The target is a lipocalin-like domain-containing protein from Prevotella.

Target sequence: MLPVGSMLLVGCSGLSKKGGAANDDTLSVMGRWTTEMPADSAAEMGIELKADGVAASVNMPTLPYDRWQKVNDSTVAIHGTSIFDGERTELTDTFHIDKEKQTLNQQGTDIVYRRAN

Starting nanobody, numbered sequentially along the chain: EVQLLESGGGEVQPGGSLRLSCAASGFDYHVEFMSWYRQAPGKQREWVSTIFDGGSTKYAESVKGRFTISRDNAKNTLYLQMSSLRAEDTAVYYCATLQRYLNEGGSVNFESYWGQGTLVTVKP

Co-folded model of the target and the binder:
């Protein structure tokens, strides 16, 4: 069993690739995603997902995101650093993408970002 | 735990001035932003002004040029200097912040904190 990569296992017919080549659906994920929280436009915060797996935070100087990757068709992982009182802690947050609603939802929270135009 | 306590409200004549204070205490003082909101009787709460951790500020159009938000980090205190007050500024004013923390699983979470409010009344 080759869990990652593009190697095909020749054998019985039951072996299939997970995820396939998620080639370039990254364009549907890239963009500037800002929160719809009750703080209005002056308190907007969010995440920018850029080309080449680069991420950045929007108005969150104590939570600089820096990289992202697609985990599957509806899930992305975004790496960053939490800064509290000078202490830095690396983390990776997992987000669900709803392409129809254009939302980016942090798993395990009520935080929902929407694509900013 | 973060606690926010507003003070400085009161009764003033039109054209008058007041300075509101919000004393903050607790962990995570270095937050993304702190804000003032207000709620007039029978109306929805509305945003007034925000100051970001880096010191930049934003204002609702209705108060721009009349209100000034500021922060004294040494005293952990947020201020709202209000000038040229009008009857429509009558409201309970709230200090609010959005705190970021890591939960026990190491994931980021956010929690909002609100003060109890301070009443500003501008006489007709």
């Amino acid at each position: 069993m080759l869990p990652v990569g593009s190697m095909l296992l020749v054998g019985c017919s039951g072996l299939s690739k997970k995820g396939g080549a998620a080639n370039d659906d990254t364009l549907s994920v890239m963009g500037r995603w800002t929160t719809e929280m009750p703080a209005d436009s002056a308190a907007e915060m969010g995440i920018e997902l850029k080309a080449d797996g680069v991420a950045a935070s929007v108005n969150m100087p104590t939570l600089p995101y820096d990289r992202w990757q697609k985990v599957n068709d509806s899930t992305v992982a975004i790496h960053g650093t939490s800064i509290f009182d000078g202490e830095r802690t690396e983390l990776t947050d997992t987000f669900h993408i709803d392409k129809e609603k254009q939302t980016l939802n942090q798993q395990g929270t009520d935080i929902v970002y929407r694509r900013a135009n | 735990e973060v606690q926010l306590l507003e003070s400085g409200g009161g009764e003033v004549q039109p054209g008058g001035s007041l300075r509101l204070s919000c004393a903050a205490s607790g962990f995570d003082y270095h937050v993304e932003f702190m804000s003032w909101y207000r709620q007039a009787p029978g109306k929805q709460r509305e945003w007034v002004s925000t100051i970001f951790d880096g010191g930049s500020t934003k204002y609702a159009e209705s108060v721009k040029g009349r209100f000034t938000i500021s922060r004294d980090n040494a005293k952990n205190t947020l201020y709202l200097q209000m000038s040229s007050l009008r009857a429509e500024d009558t409201a309970v004013y709230y200090c609010a912040t959005l705190q970021r923390y890591l939960n026990e699983g190491g994931s980021v979470n956010f929690e909002s904190y609100w003060g109890q409010g301070t009443l500003v009344t501008v006489k007709p």

All structures and binding effects here are computed estimates that await experimental confirmation.

Problem. The starting binder has no reliable pose, so the contacts of its CDR3 residue F110 are unknown. Is F110S expected to keep, gain or lose binding?

Solution. It is likely to lose binding and is dropped. The pose remains uncertain, so contacts cannot explain why.

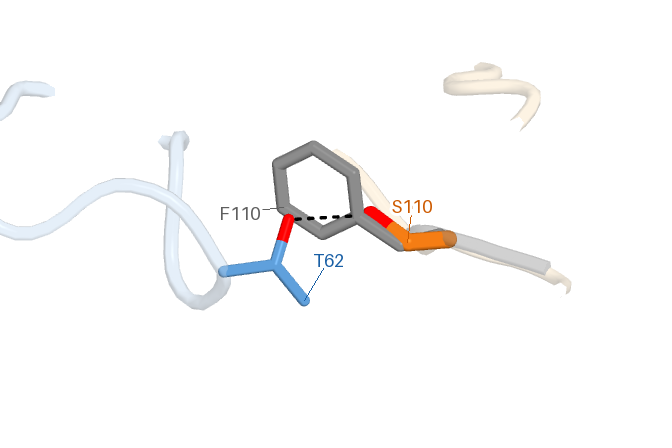
F110S near target T62, with the old binder laid onto the new pose (old side chain gray, new orange, target residues blue). These views use one predicted model apiece and draw its polar contacts as dashes; only those that persist from model to model count as bonds in the text.

Problem. In CDR1, E32 also has no defined partners. What is the likely effect of E32D?

Solution. Likely no real change in binding, so the starting design stays. D32 does settle against target M60, P61 and T62, hydrogen-bonding to T62's backbone and side chain.

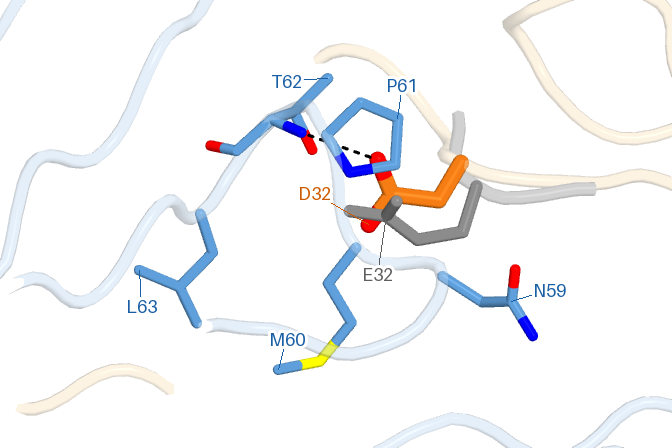
E32D beside target M60, P61 and T62.

Problem. The contacts of CDR3 residue L98 are likewise unknown. Is L98F worth pursuing?

Solution. No, it is predicted to bind worse. The mutant cannot be placed reliably, leaving the cause open.

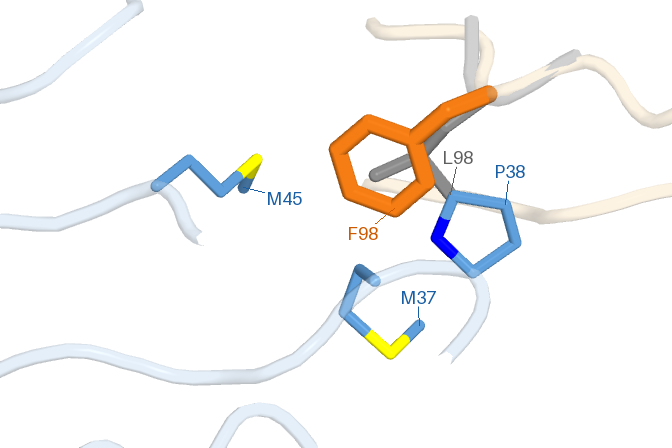
L98F near target M37, P38 and M45.

Problem. V108 in CDR3 has no established contacts. Does V108S make the binder stickier?

Solution. Yes, it is predicted to be stickier and becomes the best design so far. S108 rests on target L63, its backbone hydrogen-bonds to target D93 and Q106, and its hydroxyl also bonds to D93. A small hydrogen-bond donor probably suits this polar spot.

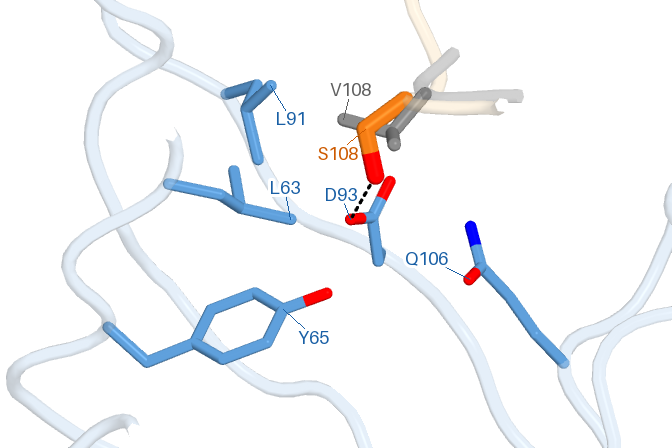
V108S among target L63, D93 and Q106.

Problem. Binder S108 now engages target L63, D93 and Q106. Would S108L hurt binding?

Solution. Yes, it is predicted to hurt badly, so serine stays. The pose becomes uncertain again, plausibly because leucine, like valine, adds bulk and lacks a hydroxyl.

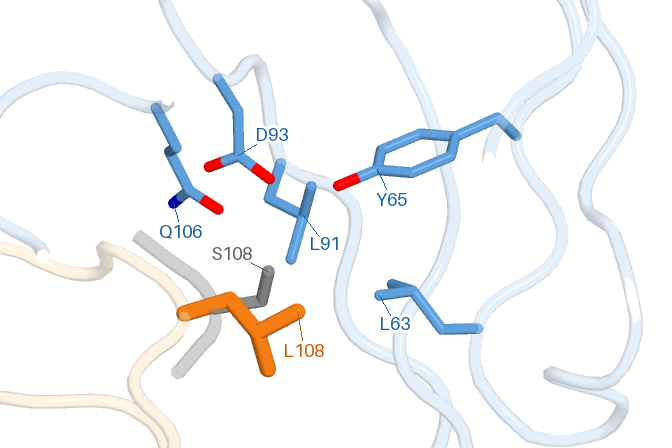
S108L among target L63, D93 and Q106.

Problem. With V108S present, binder E32 touches target M60 and T62 and hydrogen-bonds to the latter. How would you characterise the outcome of E32D now?

Solution. Predicted binding is greatly improved, making E32D/V108S the best design so far. D32 retains those contacts and adds target P61 and a bond to the T62 backbone, while binder K58 gains a salt bridge to target E44. The shorter acid seems to fit this loop better, though it may pay off only once S108 anchors CDR3.

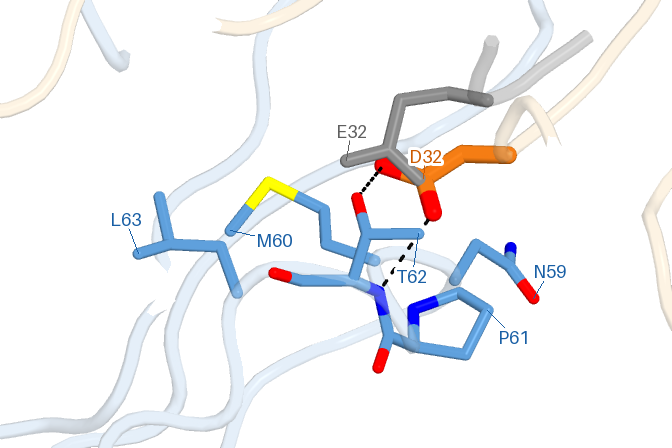
E32D beside the target stretch from N59 to L63.

Problem. Binder D32 holds target M60, P61 and T62, while R100 in CDR3 lies against target M60, L63 and F84. Should D32E/R100L keep, gain or lose binding?

Solution. It is likely to lose a great deal and is set aside. E32 only grazes target T62, and L100 only brushes target T62, L63 and F84. Losing the aspartate's hydrogen bonds probably contributes, but leucine's share cannot be separated.

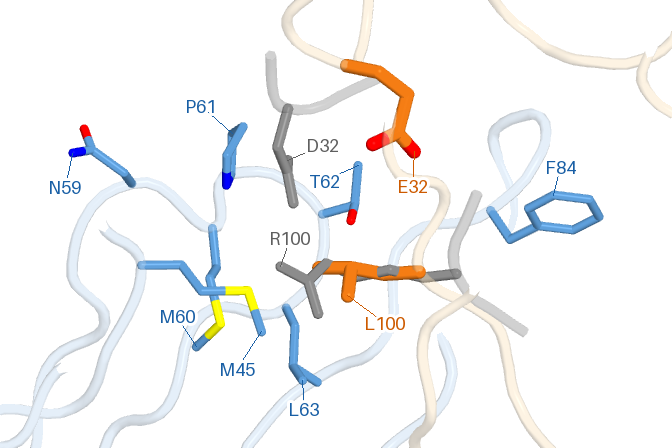
D32E/R100L with target M60, T62, L63 and F84.

Problem. In CDR3, G106 skims target L91, and F110 sits on target M37 and I111. What is the likely effect of G106V/F110M?

Solution. Likely a large loss in binding, so neither edit is kept. V106 makes a backbone-to-backbone hydrogen bond with target T92, and M110 meets target M45 and I111. However, binder D53 leaves target P61, and binder R100 and L102 leave target F84. These losses may outweigh the new bond, and either edit could be responsible.

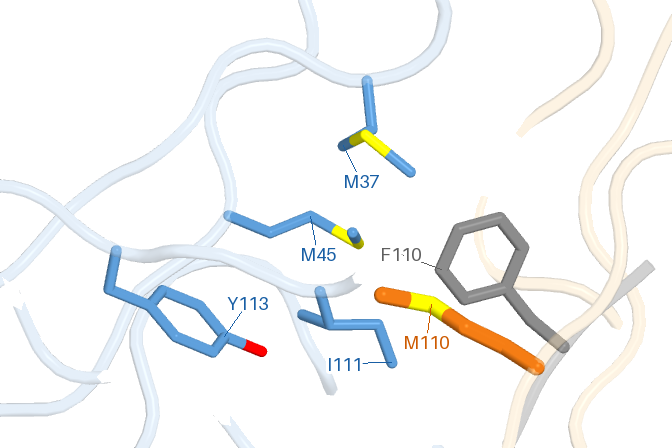
F110M near target M37, M45 and I111.

Problem. D53 in CDR2 contacts target P61, and binder R100 contacts target M60, L63 and F84. Is D53Y/R100L worth pursuing?

Solution. No, its computed binding is far worse. Y53 finds no lasting partner, L100 retains only target L63, and the salt bridge to target E44 disappears. The thinner interface probably explains the loss, though neither edit is tested alone.

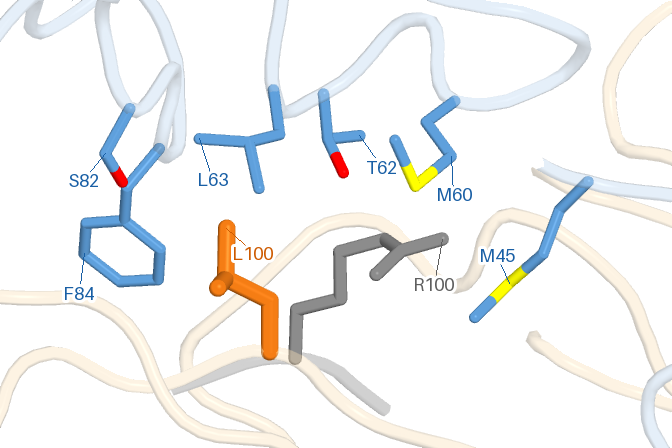
R100L near target M60, L63 and F84.

Problem. N109 in CDR3 leans on target T109. Does N109W make the binder stickier?

Solution. No, it is modelled as much less sticky, and asparagine stays. W109 makes only glancing contact with target Q106 and T109. The pose shifts, gaining a backbone bond to target T92 but losing the salt bridge to target E44 and packing against target F84. The large ring may not fit the earlier arrangement.

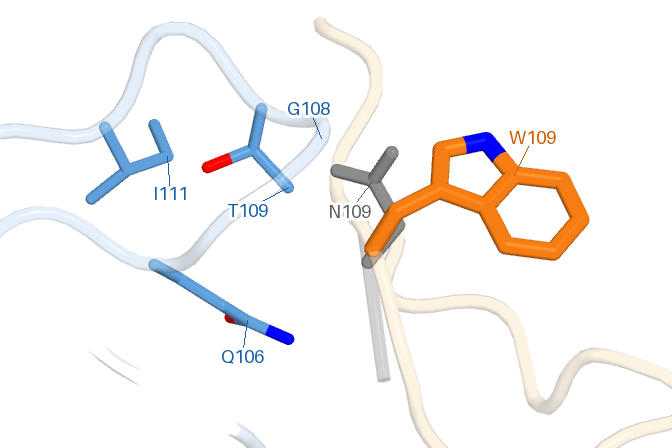
N109W near target Q106, T109 and I111.

Problem. F52 in CDR2 touches target A43 and N59, while binder R100 still meets target M60, L63 and F84. Would F52Y/R100I hurt binding?

Solution. No, it is expected to help, and both edits join the best design so far. Y52 keeps target N59 and hydrogen-bonds to the backbone of target E44. I100 nestles among target M45, M60 and L63, while binder Q99 picks up target F84. Tyrosine's added hydroxyl and isoleucine's match to a hydrophobic patch are both plausible causes, but neither is isolated.

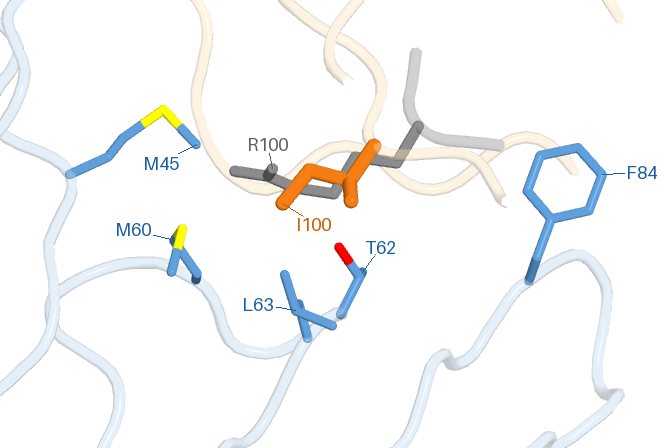
R100I among target M45, M60 and L63.

Problem. Binder D32 still lies against target M60 and P61 and hydrogen-bonds to target T62. How would you characterise the outcome of D32K?

Solution. Predicted binding is severely impaired, so aspartate stays. K32 touches only target M60, and the bonds to T62 vanish. Lysine is long and cannot accept hydrogen bonds at its charged tip, which probably makes it a poor partner for this loop.

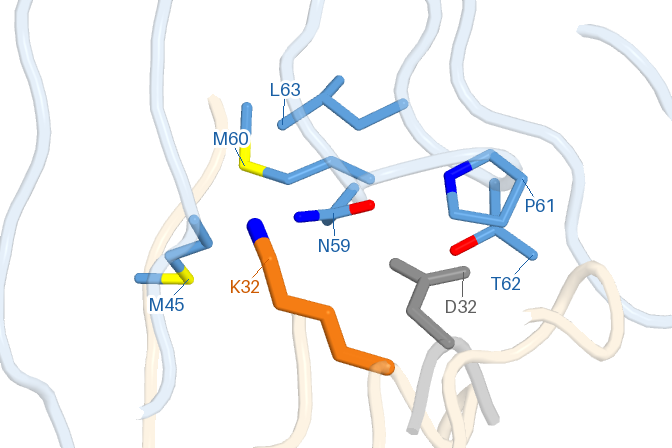
D32K beside target M60, P61 and T62.

Problem. Binder S108 touches target L63 and now bonds to target D93 and Q106 through both backbone and hydroxyl. Is S108D expected to keep, gain or lose binding?

Solution. It is likely to lose heavily and is discarded. No dependable pose emerges. Repulsion from target D93 and loss of the hydroxyl donor are likely reasons, suggesting that polarity alone is insufficient here.

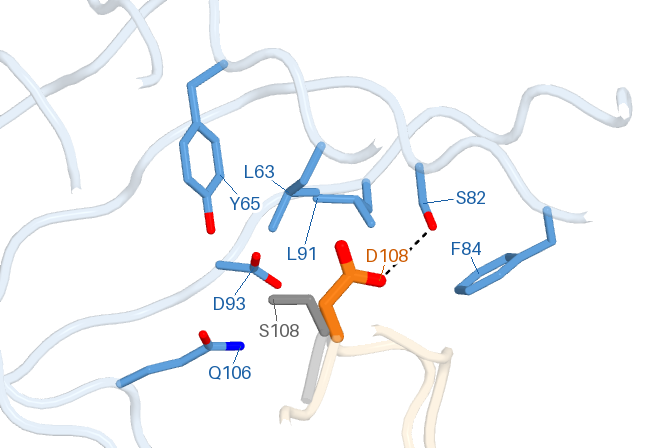
S108D near target L63, D93 and Q106.

Problem. F33 in CDR1 spans target P38, A43 and M45. What is the likely effect of F33V?

Solution. Likely a loss in binding, so phenylalanine remains. V33 reaches only target M45 and is apparently too short to cover the patch.

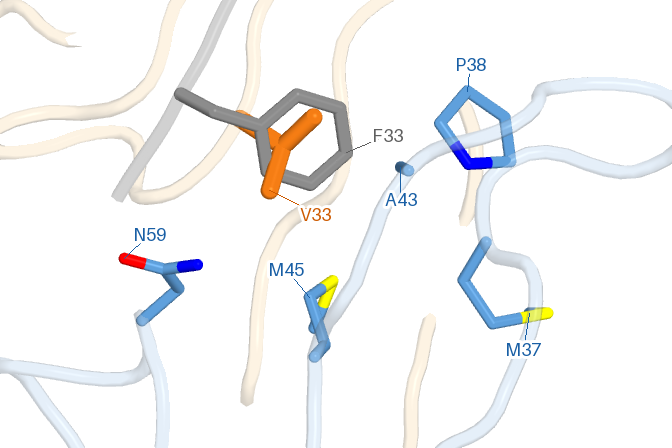
F33V near target P38, A43 and M45.

Problem. Binder G106 makes only faint contact with target L91. Is G106A worth pursuing?

Solution. No, it is predicted to bind worse. A106 just skims target L91 and T92, which does not explain the loss. Since the mutant containing G106V also fares poorly, CDR3 may need glycine's backbone freedom here.

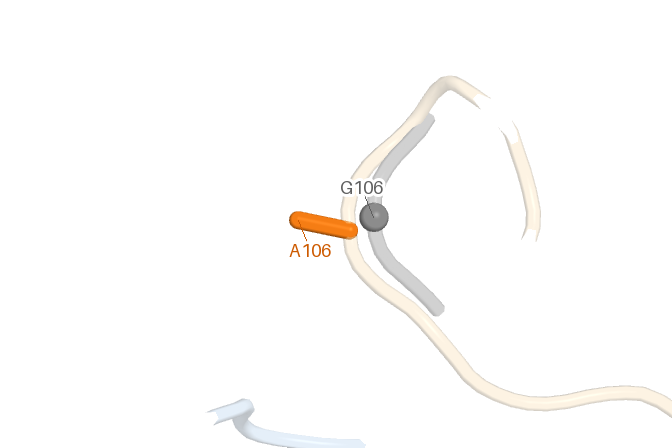
G106A, with no target residue close enough to draw.

The best design overall is E32D/F52Y/R100I/V108S, which has a confidently modelled interface and is predicted to bind far better than the start.

Final sequence: EVQLLESGGGEVQPGGSLRLSCAASGFDYHVDFMSWYRQAPGKQREWVSTIYDGGSTKYAESVKGRFTISRDNAKNTLYLQMSSLRAEDTAVYYCATLQIYLNEGGSSNFESYWGQGTLVTVKP

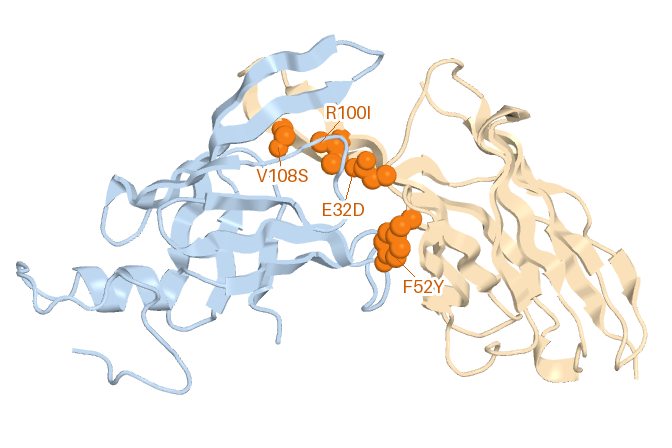
The final complex, with the target pale blue, the binder pale orange and the side chains changed from the start as orange spheres.

Against this target, the predictions favor short polar anchors combined with broad hydrophobic packing. The binder's anchors are aspartate at 32, hydrogen-bonded to target T62, and serine at 108, bonded to target D93 and Q106. Aromatic F33 and F110 and aliphatic L98 and I100 cover the surface formed by target M37, P38, M45, M60, L63 and I111. Binder Y52 and K58 engage target E44 through a hydrogen bond and a salt bridge, although Y52 and I100 are supported only as a pair.

The predictions disfavor longer or positive side chains at binder position 32, hydrophobic or acidic ones at 108, smaller replacements for the rings at 33 and 110, and extra bulk at 98, 106 or 109.